Q: The target is a DUF2294 family protein from a Solirubrobacterales bacterium, possibly just one domain of it.

Target sequence: MASTATRNGREISVEKEISRGIVAIYKEYLGRGPTTARTSITPHASVTTLEDSLTKAEGTLVAEGQEETVREIRRKFQSAMRADITALVEGVTGRKTCAFLSDHDTEPDVAIEAVVFEPEHRD

Starting minibinder: GVVFEPGMTQAEKDEKVFRYILRQDRRRRARASGAAREAIEDDIDQLNIMIDLLGLDLEDDDQ

Predicted complex (target, then binder):
Amino acid sequence: MASTATRNGREISVEKEISRGIVAIYKEYLGRGPTTARTSITPHASVTTLEDSLTKAEGTLVAEGQEETVREIRRKFQSAMRADITALVEGVTGRKTCAFLSDHDTEPDVAIEAVVFEPEHRD
Amino acid sequence: GVVFEPGMTQAEKDEKVFRYILRQDRRRRARASGAAREAIEDDIDQLNIMIDLLGLDLEDDDQ
Repeated sequence: MASTATRNGREISVEKEISRGIVAIYKEYLGRGPTTARTSITPHASVTTLEDSLTKAEGTLVAEGQEETVREIRRKFQSAMRADITALVEGVTGRKTCAFLSDHDTEPDVAIEAVVFEPEHRD
Repeated sequence: GVVFEPGMTQAEKDEKVFRYILRQDRRRRARASGAAREAIEDDIDQLNIMIDLLGLDLEDDDQ
């Protein structure tokens, strides 16, 4: 267990902080954020799932049978967000990272943002 | 709606759908004012970002 910091009688969960930050990054890049974001942190990775993030234009593309185009759009947005998401996770956790994995499934509208931590060296 | 012709490439289909969405948003913008118009302008800006990300080059055929 990481050491606890004394604060004004309240601790803010690392998971909540990452979730809020990723939603803000999504709003910056897509113009809208997902309605739900959930983050889990393991010794090896920070993984965030995001629900209901399709824009109106993306929804129309899906309705017209262009789901693979939406996945391409999302891959490009997620590539563009990589530096910001990585910096957020490193800043909140204090850990270095070595990989970023990101994808989106149009049905059910779910995205995943996984940031892999560098292994801690033991001697 | 959007109707696809036989033999269209994926890029041609995408361009047709984006032209359709853009046309609808521009028509909505023409009838809107104030905050409603600003929201539609944001939608159009985002649409253009997606077009650029895909490398599509839609000729501007609207005035």

All structures and changes in binding here are computed predictions, and none has been confirmed by measurement.

Is E59A an upgrade for the binder?

A: No, it is predicted to be more of a sidegrade. Neither glutamate nor alanine makes a lasting target contact from this loop position. The starting design remains the baseline.

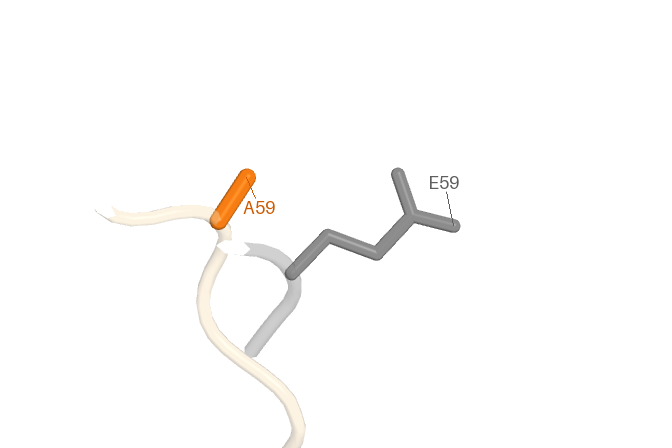
E59A, with the old side chain gray and the new one orange; target residues, blue in these close-ups, are too distant to appear. Dashes in these pictures mark polar contacts in a single prediction; the description keeps to bonds found in a majority of the models.

Q: Is the V2I+L54M variant predicted to bind more strongly?

A: No, it appears to bind far more weakly, with no reliable placement on the target. In the baseline, loop residue V2 rests against the target's E64, and L54 in helix 2 against its T69, E72 and I73. A bulkier or longer side chain may fit poorly, but either replacement could be responsible.

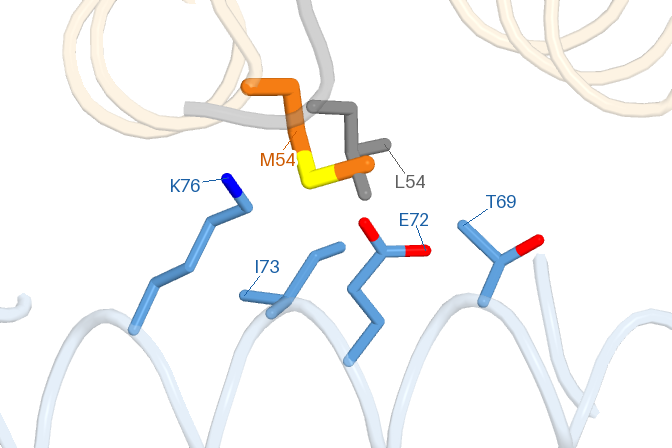
L54M beside target residues T69, E72, I73 and K76.

Q: How does L22R fare against the baseline?

A: It fares better in the predictions and becomes the baseline. Neither side chain at this helix 1 position steadily touches the target, so any effect is probably indirect. Elsewhere, the binder's Q46 trades contact with the target's L30 for G31 and T55, hydrogen bonding to the G31 backbone, while L54 leaves the target's T69.

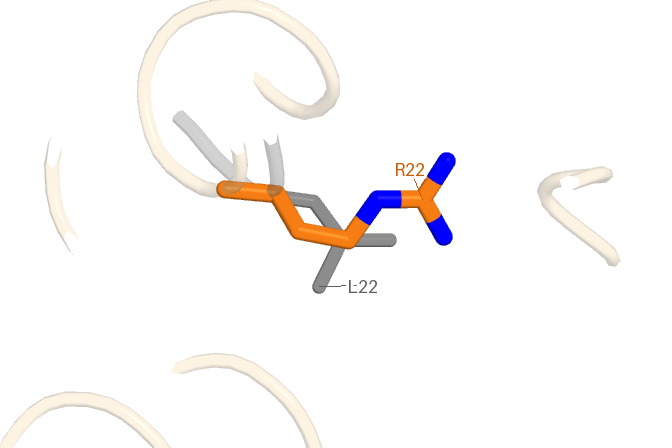
L22R, with no target residue near enough to draw.

Q: Is M50W+L54A a gain-of-affinity change?

A: No, predicted affinity drops sharply, and the complex cannot be modelled with confidence. In helix 2, the baseline's M50 lies against the target's A57, E58, I73 and F77, and L54 against its E72, I73 and K76. Tryptophan may crowd this partly hydrophobic surface, or alanine may leave it uncovered.

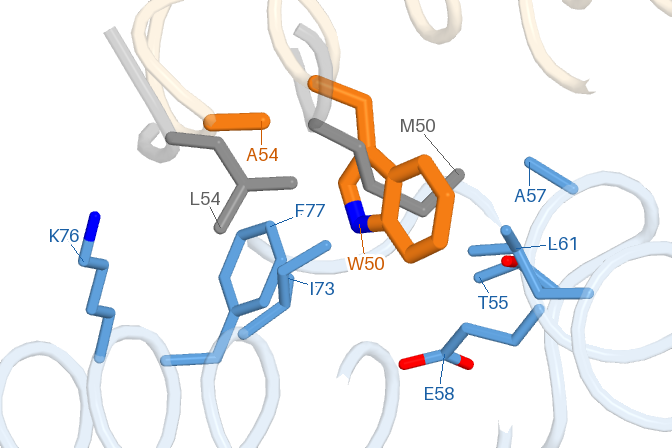
M50W+L54A among target residues T55, A57, E58, L61, I73, K76 and F77.

Q: What's the verdict on D43Y?

A: Unfavourable, with much weaker predicted binding and no dependable bound arrangement. The baseline's D43, in helix 2, sits against the target's K56. Tyrosine removes a negative charge beside that lysine and adds a large ring, and either could explain the loss.

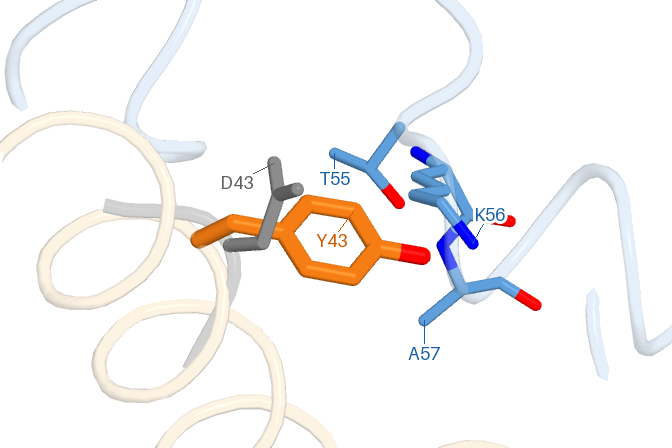
D43Y near target residues T55, K56 and A57.

Q: Does I21V+L53M strengthen the binder's hold?

A: No, modelled binding gets far weaker, and the binder's position becomes uncertain. I21 in helix 1 normally covers the target's A57 and T60, while L53 in helix 2 meets its I73, K76 and F77. Both replacements stay hydrophobic, which suggests that shape matters at one or both sites.

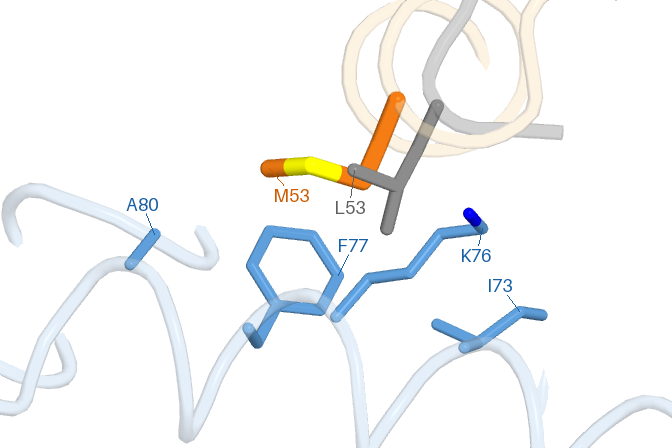
L53M beside target residues I73, K76, F77 and A80.

Q: Is V17R+F18K an upgrade?

A: No, it is a large predicted downgrade, with no convincing complex. The binder's V17 and F18, both in helix 1, lie against the target's L61, and V17 also reaches its E64. Putting long, charged side chains against that leucine probably sacrifices hydrophobic packing, even with a glutamate nearby.

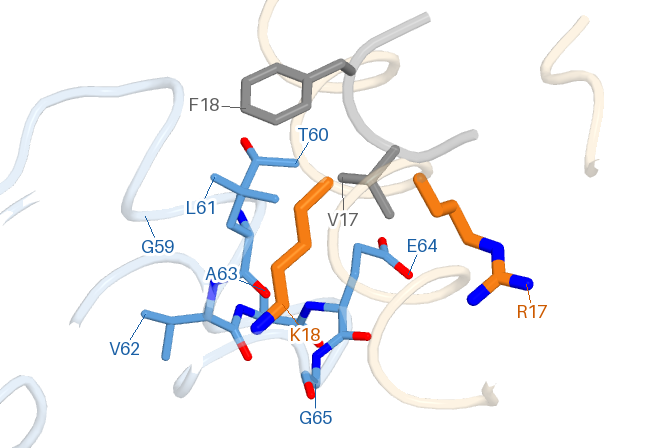
V17R+F18K beside the target stretch from G59 to G65, including L61 and E64.

Q: Is the D14T+D25N variant expected to bind more strongly?

A: Yes, it appears to bind more strongly, and both helix 1 replacements join L22R in the baseline. T14 keeps the aspartate's packing and hydrogen bond with the target's T69 and adds a hydrogen bond to its Q66. Position 25 has no persistent contact before or after.

The binder's V17 also reaches the target's Q66, and D43 forms a salt bridge with its K56, though Q46 loses touch with its T55. Threonine's hydroxyl plausibly suits these polar neighbours, but its contribution cannot be separated from that of D25N.

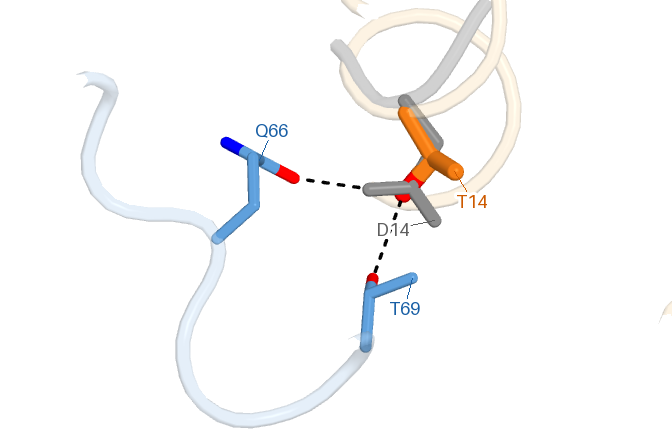
D14T with target residues Q66 and T69.

Q: How does V17Q compare with the baseline?

A: It fares far worse in the predictions. Glutamine still touches the target's L61 and E64 but loses Q66. The binder's T14 also loses its hydrogen bond to that residue, while V2 and Y20 leave the target's E64 and T60, respectively. Q46 regains the target's T55. A compact, nonpolar valine seems to seat helix 1 better than a longer, polar side chain.

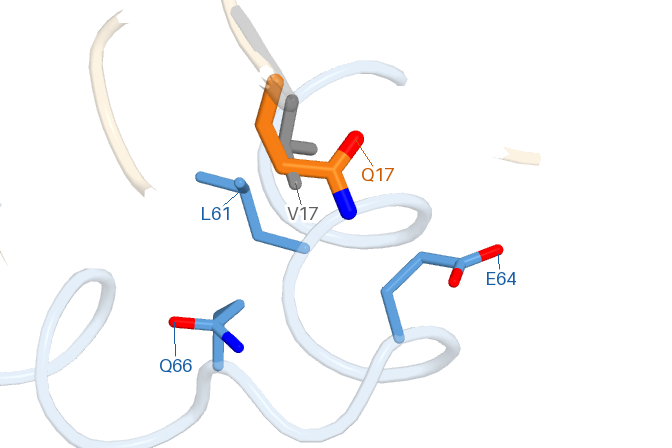
V17Q with target residues L61, E64 and Q66.

Q: Does R28E+L53Y bring a gain in affinity?

A: No, it greatly reduces predicted affinity. E28 in helix 1 removes the arginine's like-charge approach to the target's K56 but finds no steady partner. Y53 keeps the target's F77 and reaches its Y29, giving up I73 and K76. The binder settles differently, and although new contacts form near its N-terminus, Q10 and T14 lose their hydrogen bonds to the target's Q66. The larger ring may drive this movement, but neither replacement appears alone.

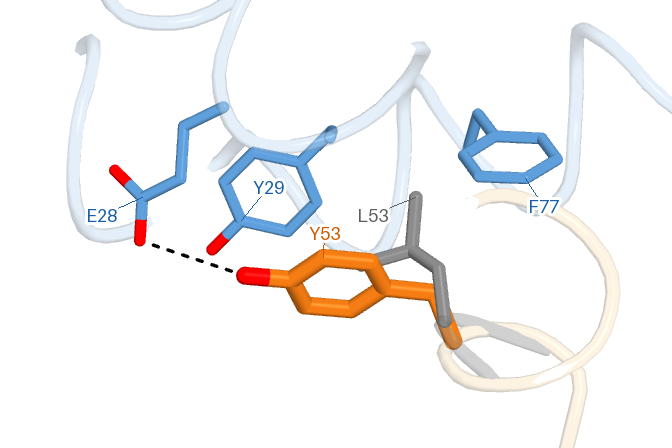
L53Y near target residues E28, Y29 and F77.

Q: What's the verdict on R29L+D45R?

A: Favourable: computed binding improves, and both replacements enter the baseline. Neither position 29 in helix 1 nor position 45 in helix 2 holds a steady target contact, before or after. The binder's Q46 regains the target's T55 and M50 loses its A57, so the contacts do not clearly explain the gain.

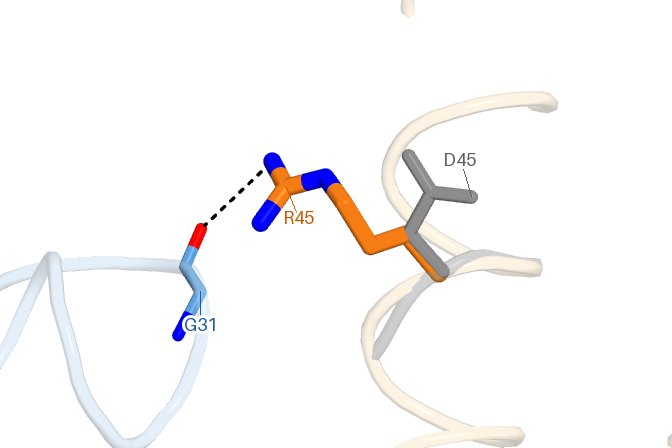
D45R near the target's G31.

Q: Does V17A+L53V tighten the binder's grip?

A: No, predicted binding gets much weaker. Alanine keeps only the target's L61, losing E64 and Q66, and valine keeps only its F77, losing I73 and K76. The binder's T14 also loses its hydrogen bond to the target's Q66. Despite some new contacts elsewhere, the shorter side chains probably leave the interface underfilled.

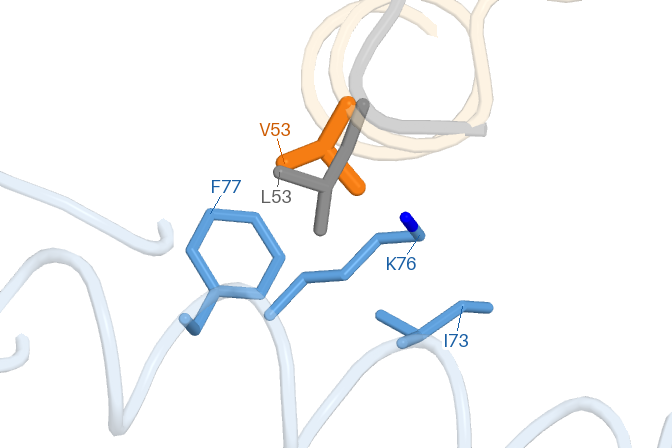
L53V with target residues I73, K76 and F77.

Q: Is Q10N+Q46Y an upgrade?

A: No, it is a steep downgrade in the predictions, which give no trustworthy placement. The baseline's Q10, in helix 1, hydrogen bonds to the target's Q66. Its Q46, in helix 2, nestles against the target's G31, R32 and T55 and bonds to the G31 backbone. Asparagine may fall short, or tyrosine may be too bulky for those loops.

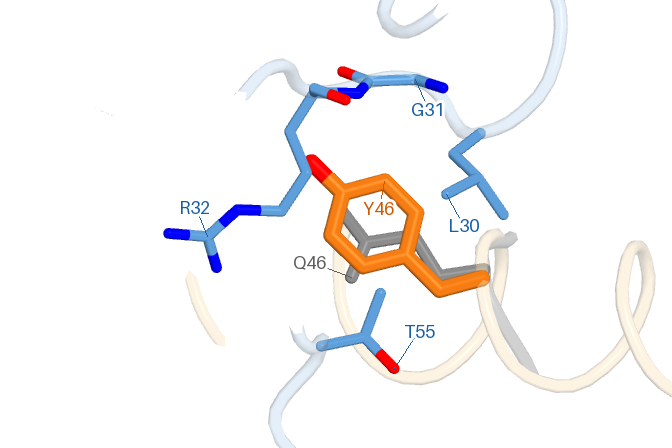
Q46Y beside target residues L30, G31, R32 and T55.

Q: On the current baseline, is E59A predicted to bind more strongly?

A: No, it appears comparable again. The loop position still has no lasting target contact, and the binder's M50 slips off the target's T55 with little apparent consequence. E59 stays.

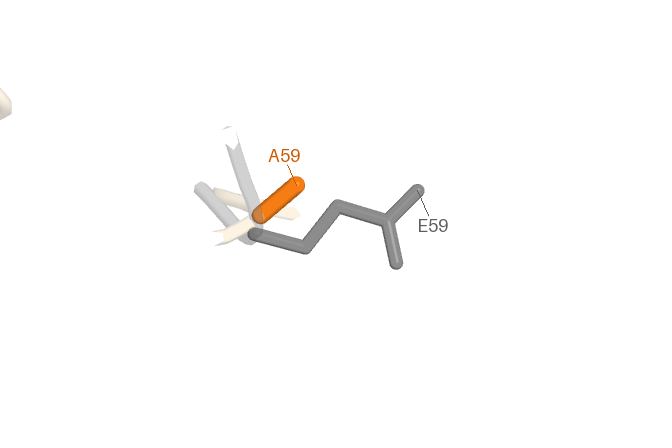
E59A, with no target residue within drawing distance.

Q: How does Q46W fare against the baseline?

A: It is predicted to fare far worse. Tryptophan touches the target's L30, T55 and F77 and hydrogen bonds to T55, but gives up G31, including the backbone bond, and R32. Further along helix 2, L53 loses the target's I73 and L54 its K76. The ring seems to disturb the helix's fit while removing a useful polar anchor.

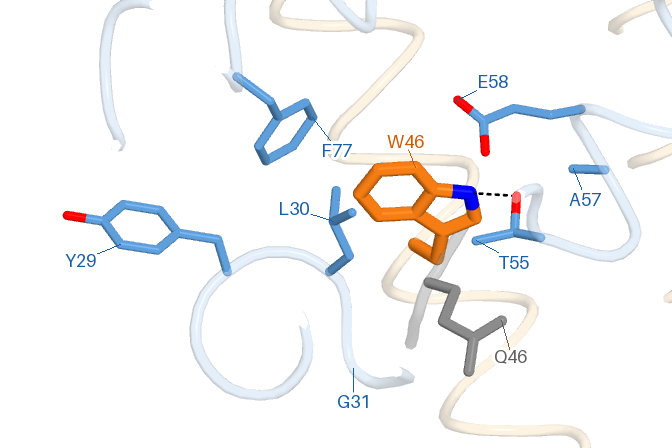
Q46W among target residues Y29, L30, G31, T55, A57, E58 and F77.

Q: Is V2R+D43F a gain-of-affinity change?

A: No, computed affinity falls a long way. R2 keeps contact with the target's E64 and adds a salt bridge to it. F43 lies against the target's K56, A57 and T60 but cannot keep the salt bridge to K56. Other contacts form, yet the binder's Q10, V17 and Y20 lose their links to the target's Q66, L61 and T60, respectively. The earlier D43Y result makes the aromatic ring a likely cause, though R2 may contribute.

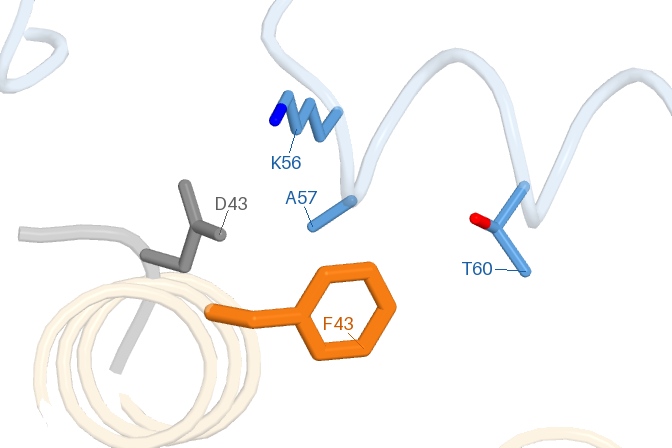
D43F with target residues K56, A57 and T60.

Q: What's the verdict on F4I+Q10W?

A: Unfavourable, with far weaker predicted binding. Loop residue F4 only grazes the target's E64 and Q66, and isoleucine has no steady contact. W10 lies against the target's Q66 and E68 and hydrogen bonds to its T69, but loses glutamine's hydrogen bond to Q66. That bond may matter more than the added bulk, although F4I could share responsibility.

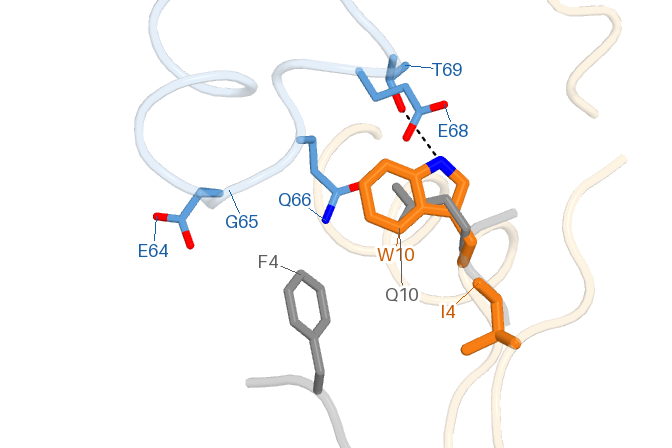
F4I+Q10W beside target residues E64, G65, Q66, E68 and T69.

Q: Which design is best overall?

A: The one carrying D14T+L22R+D25N+R29L+D45R. It is predicted to bind far better than the start, with a confidently modelled interface.

Final sequence: GVVFEPGMTQAEKTEKVFRYIRRQNRRRLARASGAAREAIEDDIRQLNIMIDLLGLDLEDDDQ

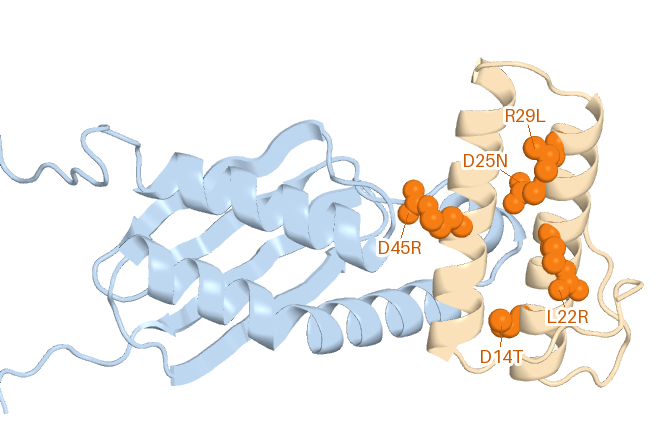
The final complex, with the target pale blue, the binder pale orange and the side chains that differ from the start as orange spheres.

Q: What does this target want from a binder?

A: The predictions favour closely fitted hydrophobic side chains on both helices. The binder's V17, F18 and I21 cover the target's A57, T60 and L61, while M50, L53 and L54 gather around its I73, with L53 reaching F77. Around them, the predictions favour polar partners: Q10 and T14 for the target's Q66 and T69, D43 for its K56, and Q46 for its G31 backbone.

They disfavour aromatic rings at binder positions 43 and 46 and a long, polar side chain at 17. Resizing the other hydrophobic contacts also looks risky, though that evidence comes from paired replacements. Positions without steady target contacts deserve attention too, since they account for most of the replacements retained.